# Tuning a nanobody against a divergent AAA domain protein

The starting design was a 112-residue nanobody, modelled against a divergent AAA domain protein from Coriobacteriia.

Target sequence: MQLPLDNNDPGFFAEADENQYFDRKSARLNPKETARHICAFANASGGKLVIGIEDDGTVTGFKRGGARSIEEFEQAALAGCEPVPEVHPARIPVTNSRGEDDRILVLEISPSSGHVISRRSDKAVFLR

Starting nanobody: EVQLVESGGGLVQAGGSLRLSCVASGITVEDYALAWYRQPPGNERDWVATIREGRTLYADSVKGRFTVSRDNAKNTLYLQMNSLEPEDTATYYCWDLDNKIWGQGTLVTVSS

Predicted structure:
């Protein structure tokens, strides 16, 4: 059965309930929290962490005030996780809530094989 | 103060090669996570390659053609670019992932 998660559809990401395979986060998310989410997905069954959509589904992208750079999120696993989990970033064009051309970032996180992933800054381990 | 200075850009024919340098001060290239990004004209910056400790990662579009290396004695990161294509035309930036510092960039133009 095809799931909408497989086609990186922004409309689906904005409206769907978050679950064990999918979370959405603001581009204001700080590095420790970004690393926490990546670790949790990698230590569980993997999934998609979508940056640029608010908890309520509003597509704010990266042009909103206080957004961190998209490059920072693309490199977040290497910067903040140990050992480094397998993450595949994809930039997806969107129209943001202000009517501007913008993007969201999909981080597809593979489940870790044989290793527990910890956050590099404090060695903490996160599940789910 | 962390600074990154790129050099080695220029005009090169398709199929040619070029080596870019990123000289660091304020950090040790051996100990920090560093990346190469590139910005094609009129486009956003795209990831090229990242090195941390002994591991290197490459974007699919450059695998097998580009190689990252370091000279720790010169505190320099290199990007060896082979089999260049017109689509590789861009300003190339060095980026310190830990301090979030960009260099000023070096322009590579690949002519057909």
């Amino acid at each position: 059965m095809q799931l909408p998660l497989d086609n990186n559809d922004p409309g689906f990401f904005a409206e769907a309930d978050e679950n064990q395979y999918f979370d959405r986060k603001s581009a204001r998310l700080n590095p420790k929290e970004t690393a926490r989410h990546i670790c949790a997905f990698a230590n569980a069954s993997g999934g998609k962490l979508v940056i640029g959509i608010e908890d309520d589904g509003t597509v704010t992208g990266f042009k909103r005030g206080g957004a961190r750079s998209i490059e920072e999120f693309e490199q977040a696993a290497l910067a903040g996780c140990e050992p480094v989990p397998e993450v595949h970033p994809a930039r997806i064009p969107v129209t943001n809530s202000r009517g501007e051309d913008d993007r969201i970032l999909v981080l597809e996180i593979s489940p870790s094989s044989g290793h527990v992933i910890s956050r590099r800054s404090d060695k903490a381990v996160f599940l789910r | 103060e962390v600074q990154l200075v790129e050099s080695g850009g220029g005009l090169v024919q398709a199929g040619g090669s070029l080596r870019l340098s990123c000289v660091a001060s304020g950090i040790t290239v051996e100990d920090y996570a560093l990346a190469w990004y590139r910005q094609p004209p009129g486009n956003e910056r795209d990831w090229v390659a990242t090195i941390r400790e002994g591991r290197t990662l490459y974007a699919d579009s450059v695998k097998g053609r580009f190689t990252v290396s370091r000279d720790n004695a010169k505190n320099t990161l290199y990007l060896q670019m082979n089999s260049l294509e017109p689509e590789d035309t861009a300003t190339y930036y060095c980026w310190d992932l830990d301090n979030k510092i960009w260099g000023q960039g070096t322009l590579v133009t690949v002519s057909s």

All structures here were computed, and every binding outcome is a prediction from a modelled interface, not a measurement. Numbering is sequential along each chain, not by an antibody scheme.

The nanobody lay against a target helix running through Glu71, Glu72, Glu74, Gln75, Leu78 and Ala79. Its framework residues Tyr37 and Trp102, with CDR3 residues Trp95, Leu97 and Lys100, covered the acidic end and middle. Thr50 and Arg52 of CDR2 met Leu78 farther along, while framework Glu44 formed salt bridges with the target's strand residues Arg91 and Arg103.

## Step 1: Thr50→Ile

The binder's Thr50 hydrogen-bonded to the target's Gln75 and rested on Leu78. The Ile variant probably bound far worse, with no reliable docking found. Isoleucine keeps the branched shape but lacks the hydroxyl and is larger; either difference could have mattered.

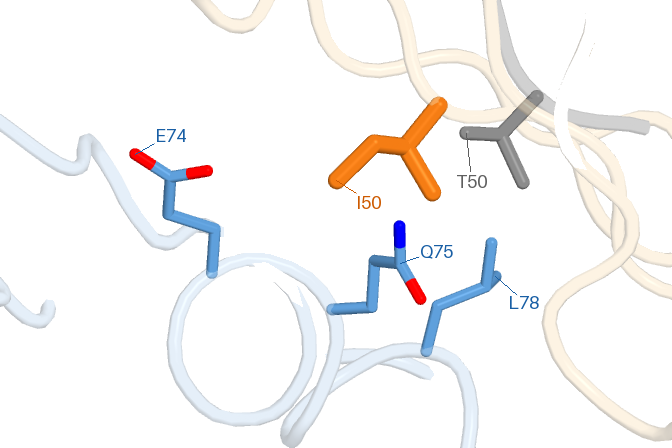
Thr50→Ile near Glu74, Gln75 and Leu78, with the old side chain gray, the new one orange and target residues blue. In every panel, a dashed line is a polar contact in that particular model; only those that persist from model to model count as bonds in the text.

## Step 2: Lys100→Arg

Lys100, in CDR3, leaned on the target's Glu72. Arginine was predicted to leave the binder about equally potent. It formed a salt bridge with Glu72 but approached the target's Arg68, so attraction and repulsion may have cancelled. Elsewhere, binder Arg55 hydrogen-bonded to the target's Val84 backbone. Lysine stayed.

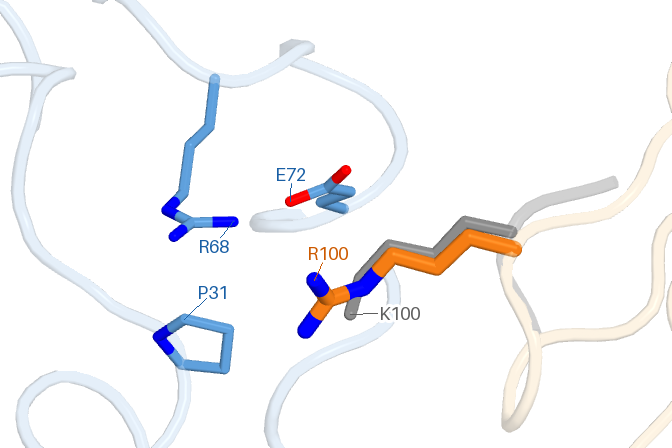
Lys100→Arg with target Pro31, Arg68 and Glu72.

## Step 3: Thr50→Tyr

Tyrosine replaced the threonine that touched the target's Gln75 and Leu78. This sharply reduced computed affinity, and no convincing complex emerged. Tyrosine has a hydroxyl, but carries it on a long ring that probably could not fit threonine's space.

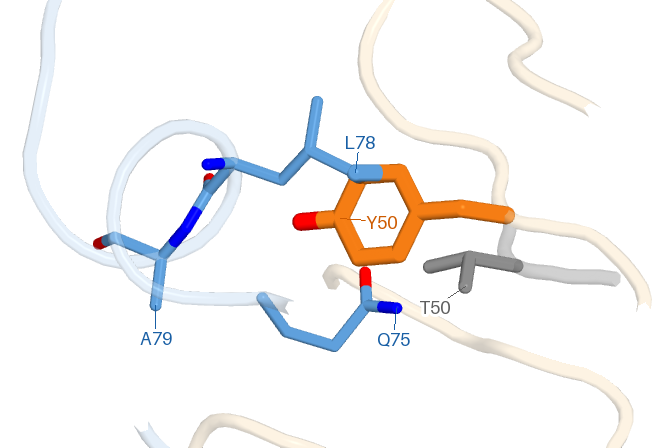
Thr50→Tyr with target Gln75, Leu78 and Ala79.

## Step 4: Leu57→Arg

Leu57, in CDR2, only grazed the target's Leu78. With arginine, the modelled interaction strengthened, making this the best design so far. Arg57 lay against the target's loop residue Val84. Its reach may have helped, as may positive charge near a largely acidic site, though it formed no salt bridge.

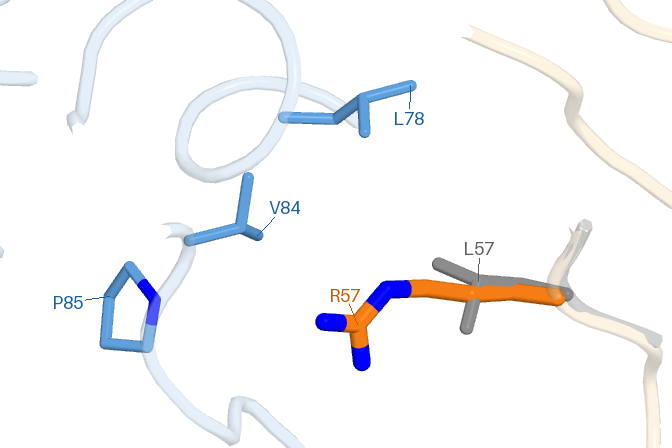
Leu57→Arg with target Leu78, Val84 and Pro85.

## Step 5: Arg52→Ser

The binder's Arg52 lay against the target's Leu78 and Arg120, despite sharing the latter's charge. With serine, predicted affinity fell. Ser52 kept Leu78 but lost Arg120, and a new hydrogen bond from binder Arg57 to the target's Val87 backbone did not compensate. Arginine's packing apparently outweighed the repulsion.

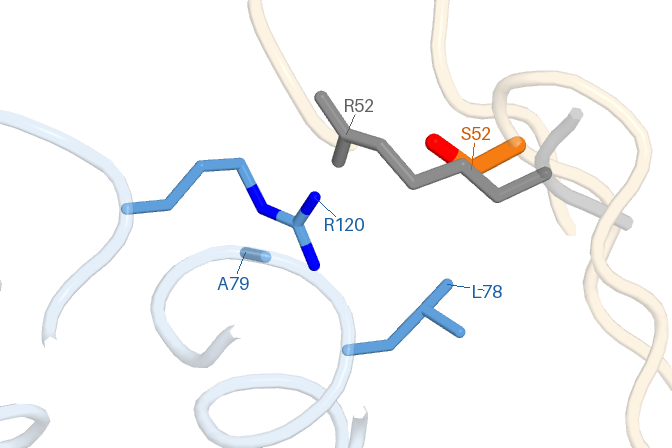
Arg52→Ser with target Leu78, Ala79 and Arg120.

## Step 6: Trp95→Gly

Trp95, in CDR3, spread across the target's Glu71, Glu72 and Gln75. The Gly variant probably bound far worse and could not be placed with confidence. Removing the indole presumably hollowed out the middle of the interface, and glycine may also have loosened the loop.

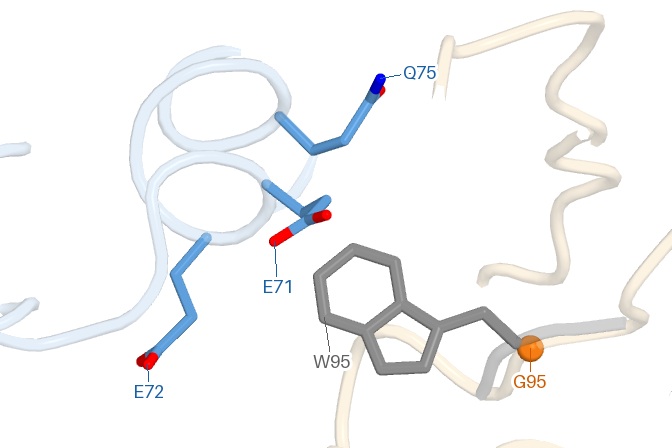
Trp95→Gly laid onto the earlier design's pose, with target Glu71, Glu72 and Gln75.

## Step 7: Arg55→Lys

Arg55, in CDR2, had no consistent target contact. Lysine was expected to give similar potency. It made no lasting contact either, as suits a peripheral position, and was not kept. Binder Arg57 lost its contact with the target's Val84 at no evident cost.

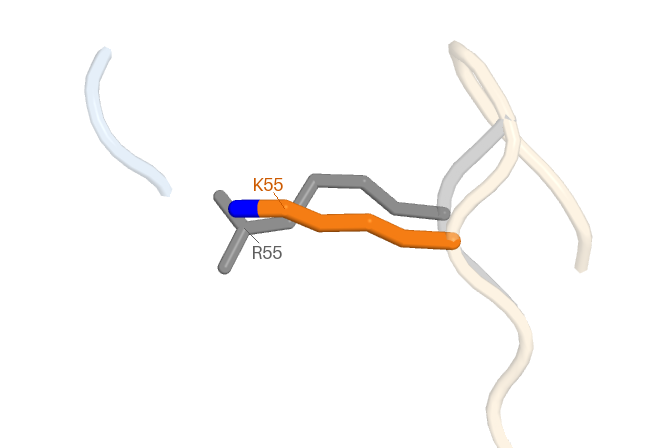
Arg55→Lys, with no target residue close enough to draw.

## Step 8: Arg57→Lys

The binder's Arg57 rested on the target's Val84. Substituting lysine was neutral for predicted affinity. Lys57 merely brushed the target's Val87, suggesting that a long, positive side chain mattered more than the Val84 contact itself. Arginine was retained.

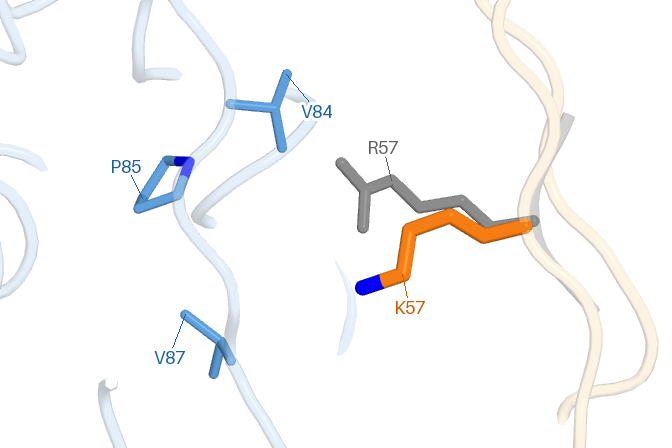
Arg57→Lys with target Val84, Pro85 and Val87.

## Step 9: Thr50→Leu

Thr50 still linked the binder to the target's Gln75 and Leu78. Leucine weakened the modelled interaction. Leu50 kept the Leu78 contact but lost the hydrogen bond, while binder Leu97 picked up the target's Ala79. Together with isoleucine and tyrosine, this suggested that position 50 favored a small, polar side chain.

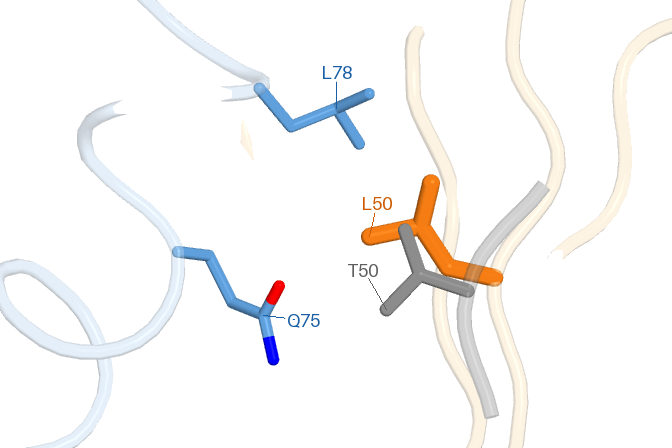
Thr50→Leu with target Gln75 and Leu78.

## Step 10: Arg52→Trp

Tryptophan replaced the arginine spanning the target's Leu78 and Arg120. Computed affinity decreased. Trp52 touched the target's Leu78 and Val84 but, like serine, missed Arg120. Bulk alone evidently did not replace arginine's long, flexible reach.

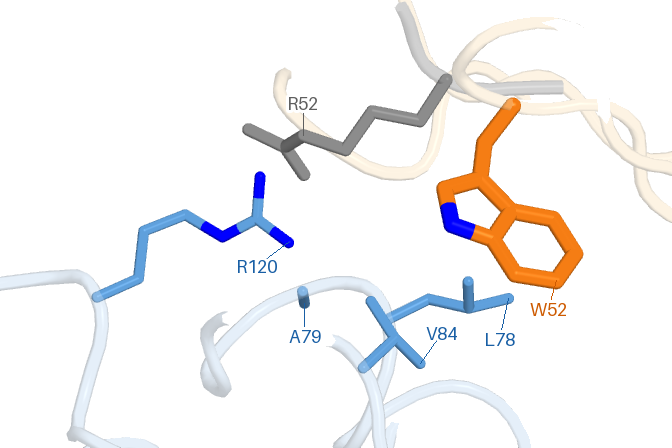
Arg52→Trp with target Leu78, Ala79, Val84 and Arg120.

## Step 11: Lys100→Arg

In the design carrying Arg57, Lys100 both touched and formed a salt bridge with the target's Glu72. The Arg variant probably bound about equally well. It kept both interactions and again neared the target's Arg68, apparently offering no net advantage. Lysine stayed.

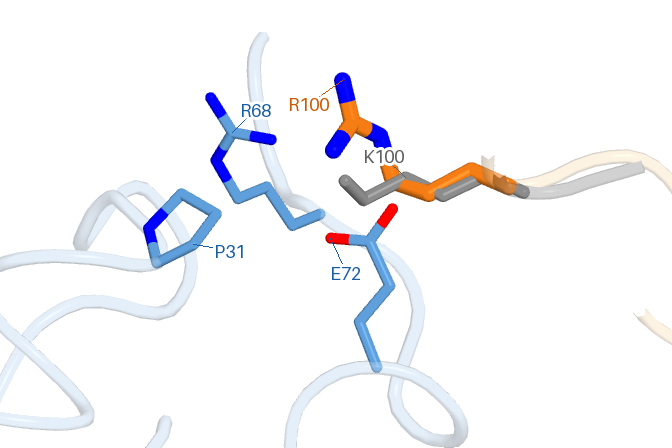
Lys100→Arg with target Pro31, Arg68 and Glu72.

## Step 12: Glu53→Gly

Glu53, in CDR2, formed a salt bridge with the target's Arg120 but sat near its Glu82. Glycine left predicted potency much the same. Both interactions vanished, perhaps offsetting each other, and binder Arg57 slipped off the target's Val84. Glutamate was retained.

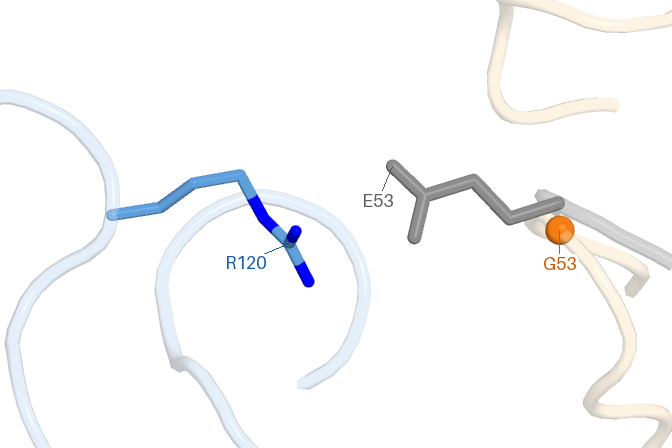
Glu53→Gly with target Arg120.

## Step 13: Leu97→Ile

Leu97, in CDR3, sat against the target's Gln75. Isoleucine enhanced predicted affinity and joined the best design so far. Ile97 touched Ala79 as well as Gln75, so branching nearer the backbone may have suited the helix surface. Binder Arg57 also traded the target's Val84 for a hydrogen bond to its Val87 backbone.

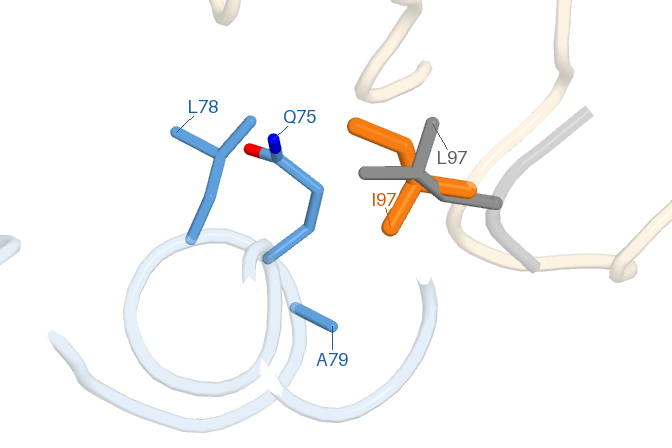
Leu97→Ile with target Gln75, Leu78 and Ala79.

## Step 14: Ile51→Val

Ile51, in CDR2, made only glancing contact with the target's Leu78. With valine, the modelled interaction was preserved. Val51 was equally marginal, so the missing methyl group probably contributed little. Isoleucine stayed.

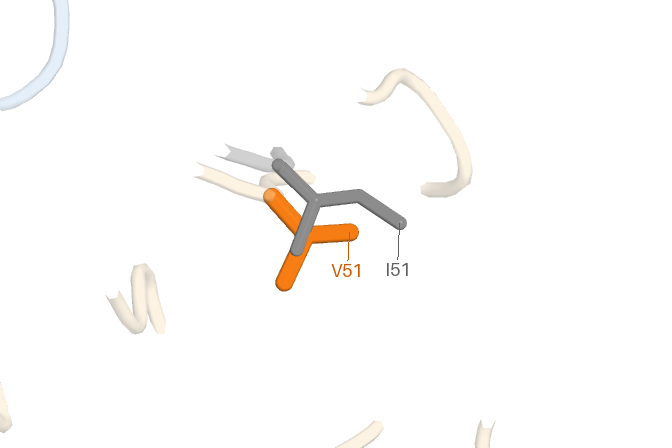
Ile51→Val, with no target residue close enough to draw.

## Step 15: Lys100→Leu

Lys100 now lay against the target's Glu72 without a steady salt bridge. With leucine, predicted affinity rose, and the substitution was carried forward. Leu100 kept that contact, although binder Arg57 lost its bond to the target's Val87. Leucine may cover the glutamate's carbon chain without bringing positive charge near the target's Arg68, as lysine and arginine would.

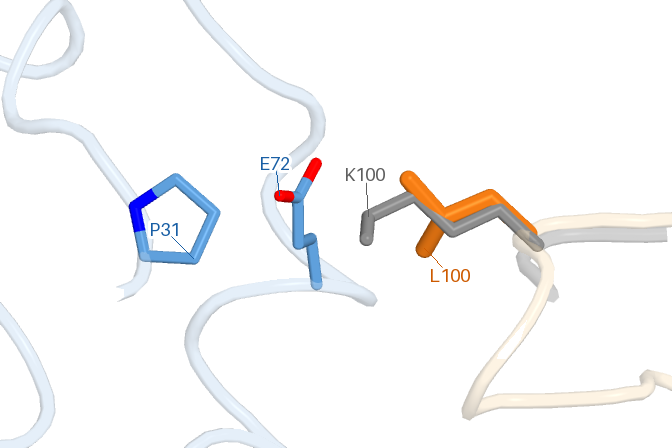
Lys100→Leu with target Pro31 and Glu72.

## Step 16: Arg55→Lys

The binder's Arg55 now just skimmed the target's Val84. The Lys variant probably bound about equally well. Lys55 had no consistent contact, again suggesting a peripheral position, and renewed contact between binder Ile97 and the target's Ala79 brought no clear benefit. Arginine stayed.

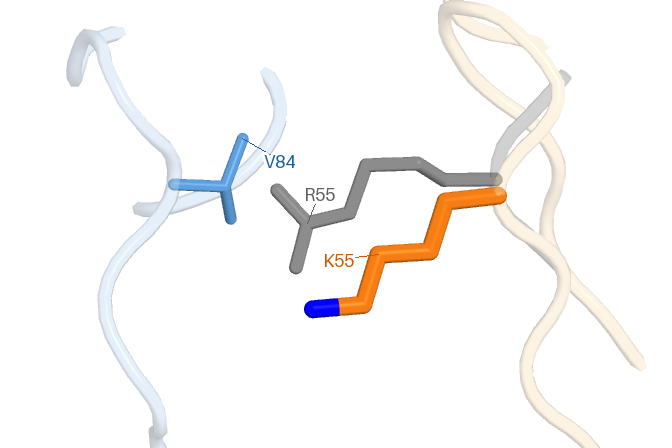
Arg55→Lys with target Val84.

## What this target wants

The best design overall carried Leu57→Arg + Leu97→Ile + Lys100→Leu. It had a confidently modelled interface and was predicted to bind far better than the start.

Final nanobody: EVQLVESGGGLVQAGGSLRLSCVASGITVEDYALAWYRQPPGNERDWVATIREGRTRYADSVKGRFTVSRDNAKNTLYLQMNSLEPEDTATYYCWDIDNLIWGQGTLVTVSS

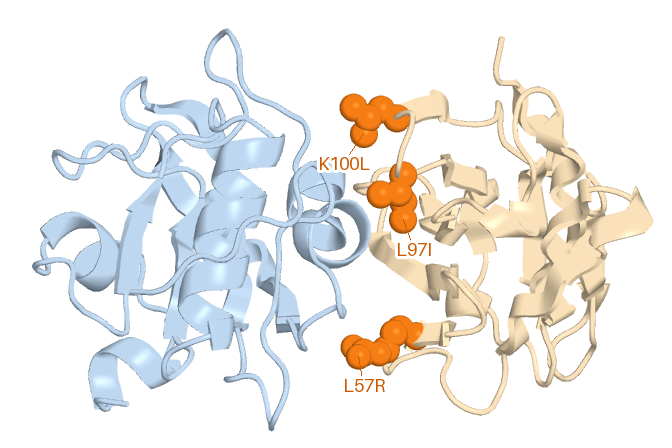
The final complex, with the target pale blue, the binder pale orange and side chains differing from the start as orange spheres.

The predictions favor covering the target helix from Glu71 to Ala79 with aromatic and aliphatic side chains, despite its acidity. On the binder, that means Trp95 at the center, Ile97 on the target's Gln75 and Leu100 on its Glu72. Binder Tyr37 and Trp102 also held the target's Glu71, while Glu44 and Asp46 paired with its Arg91, and Glu44 with Arg103, but these framework positions were never varied.

In CDR2, the predictions favor small, polar Thr50, long Arg52 reaching the target's Leu78 and Arg120, and arginine or lysine at 57. The reasons remain tentative: the final model showed neither Thr50's hydrogen bond nor a steady contact for Arg57. Binder positions 51, 53 and 55 tolerated the substitutions tried.

The changes to avoid, by these predictions, are larger hydrophobic residues at 50, serine or tryptophan at 52, and stripping the side chain from 95. A salt bridge alone was a poor guide, since neither forming one at 100 nor removing one at 53 shifted predicted binding appreciably.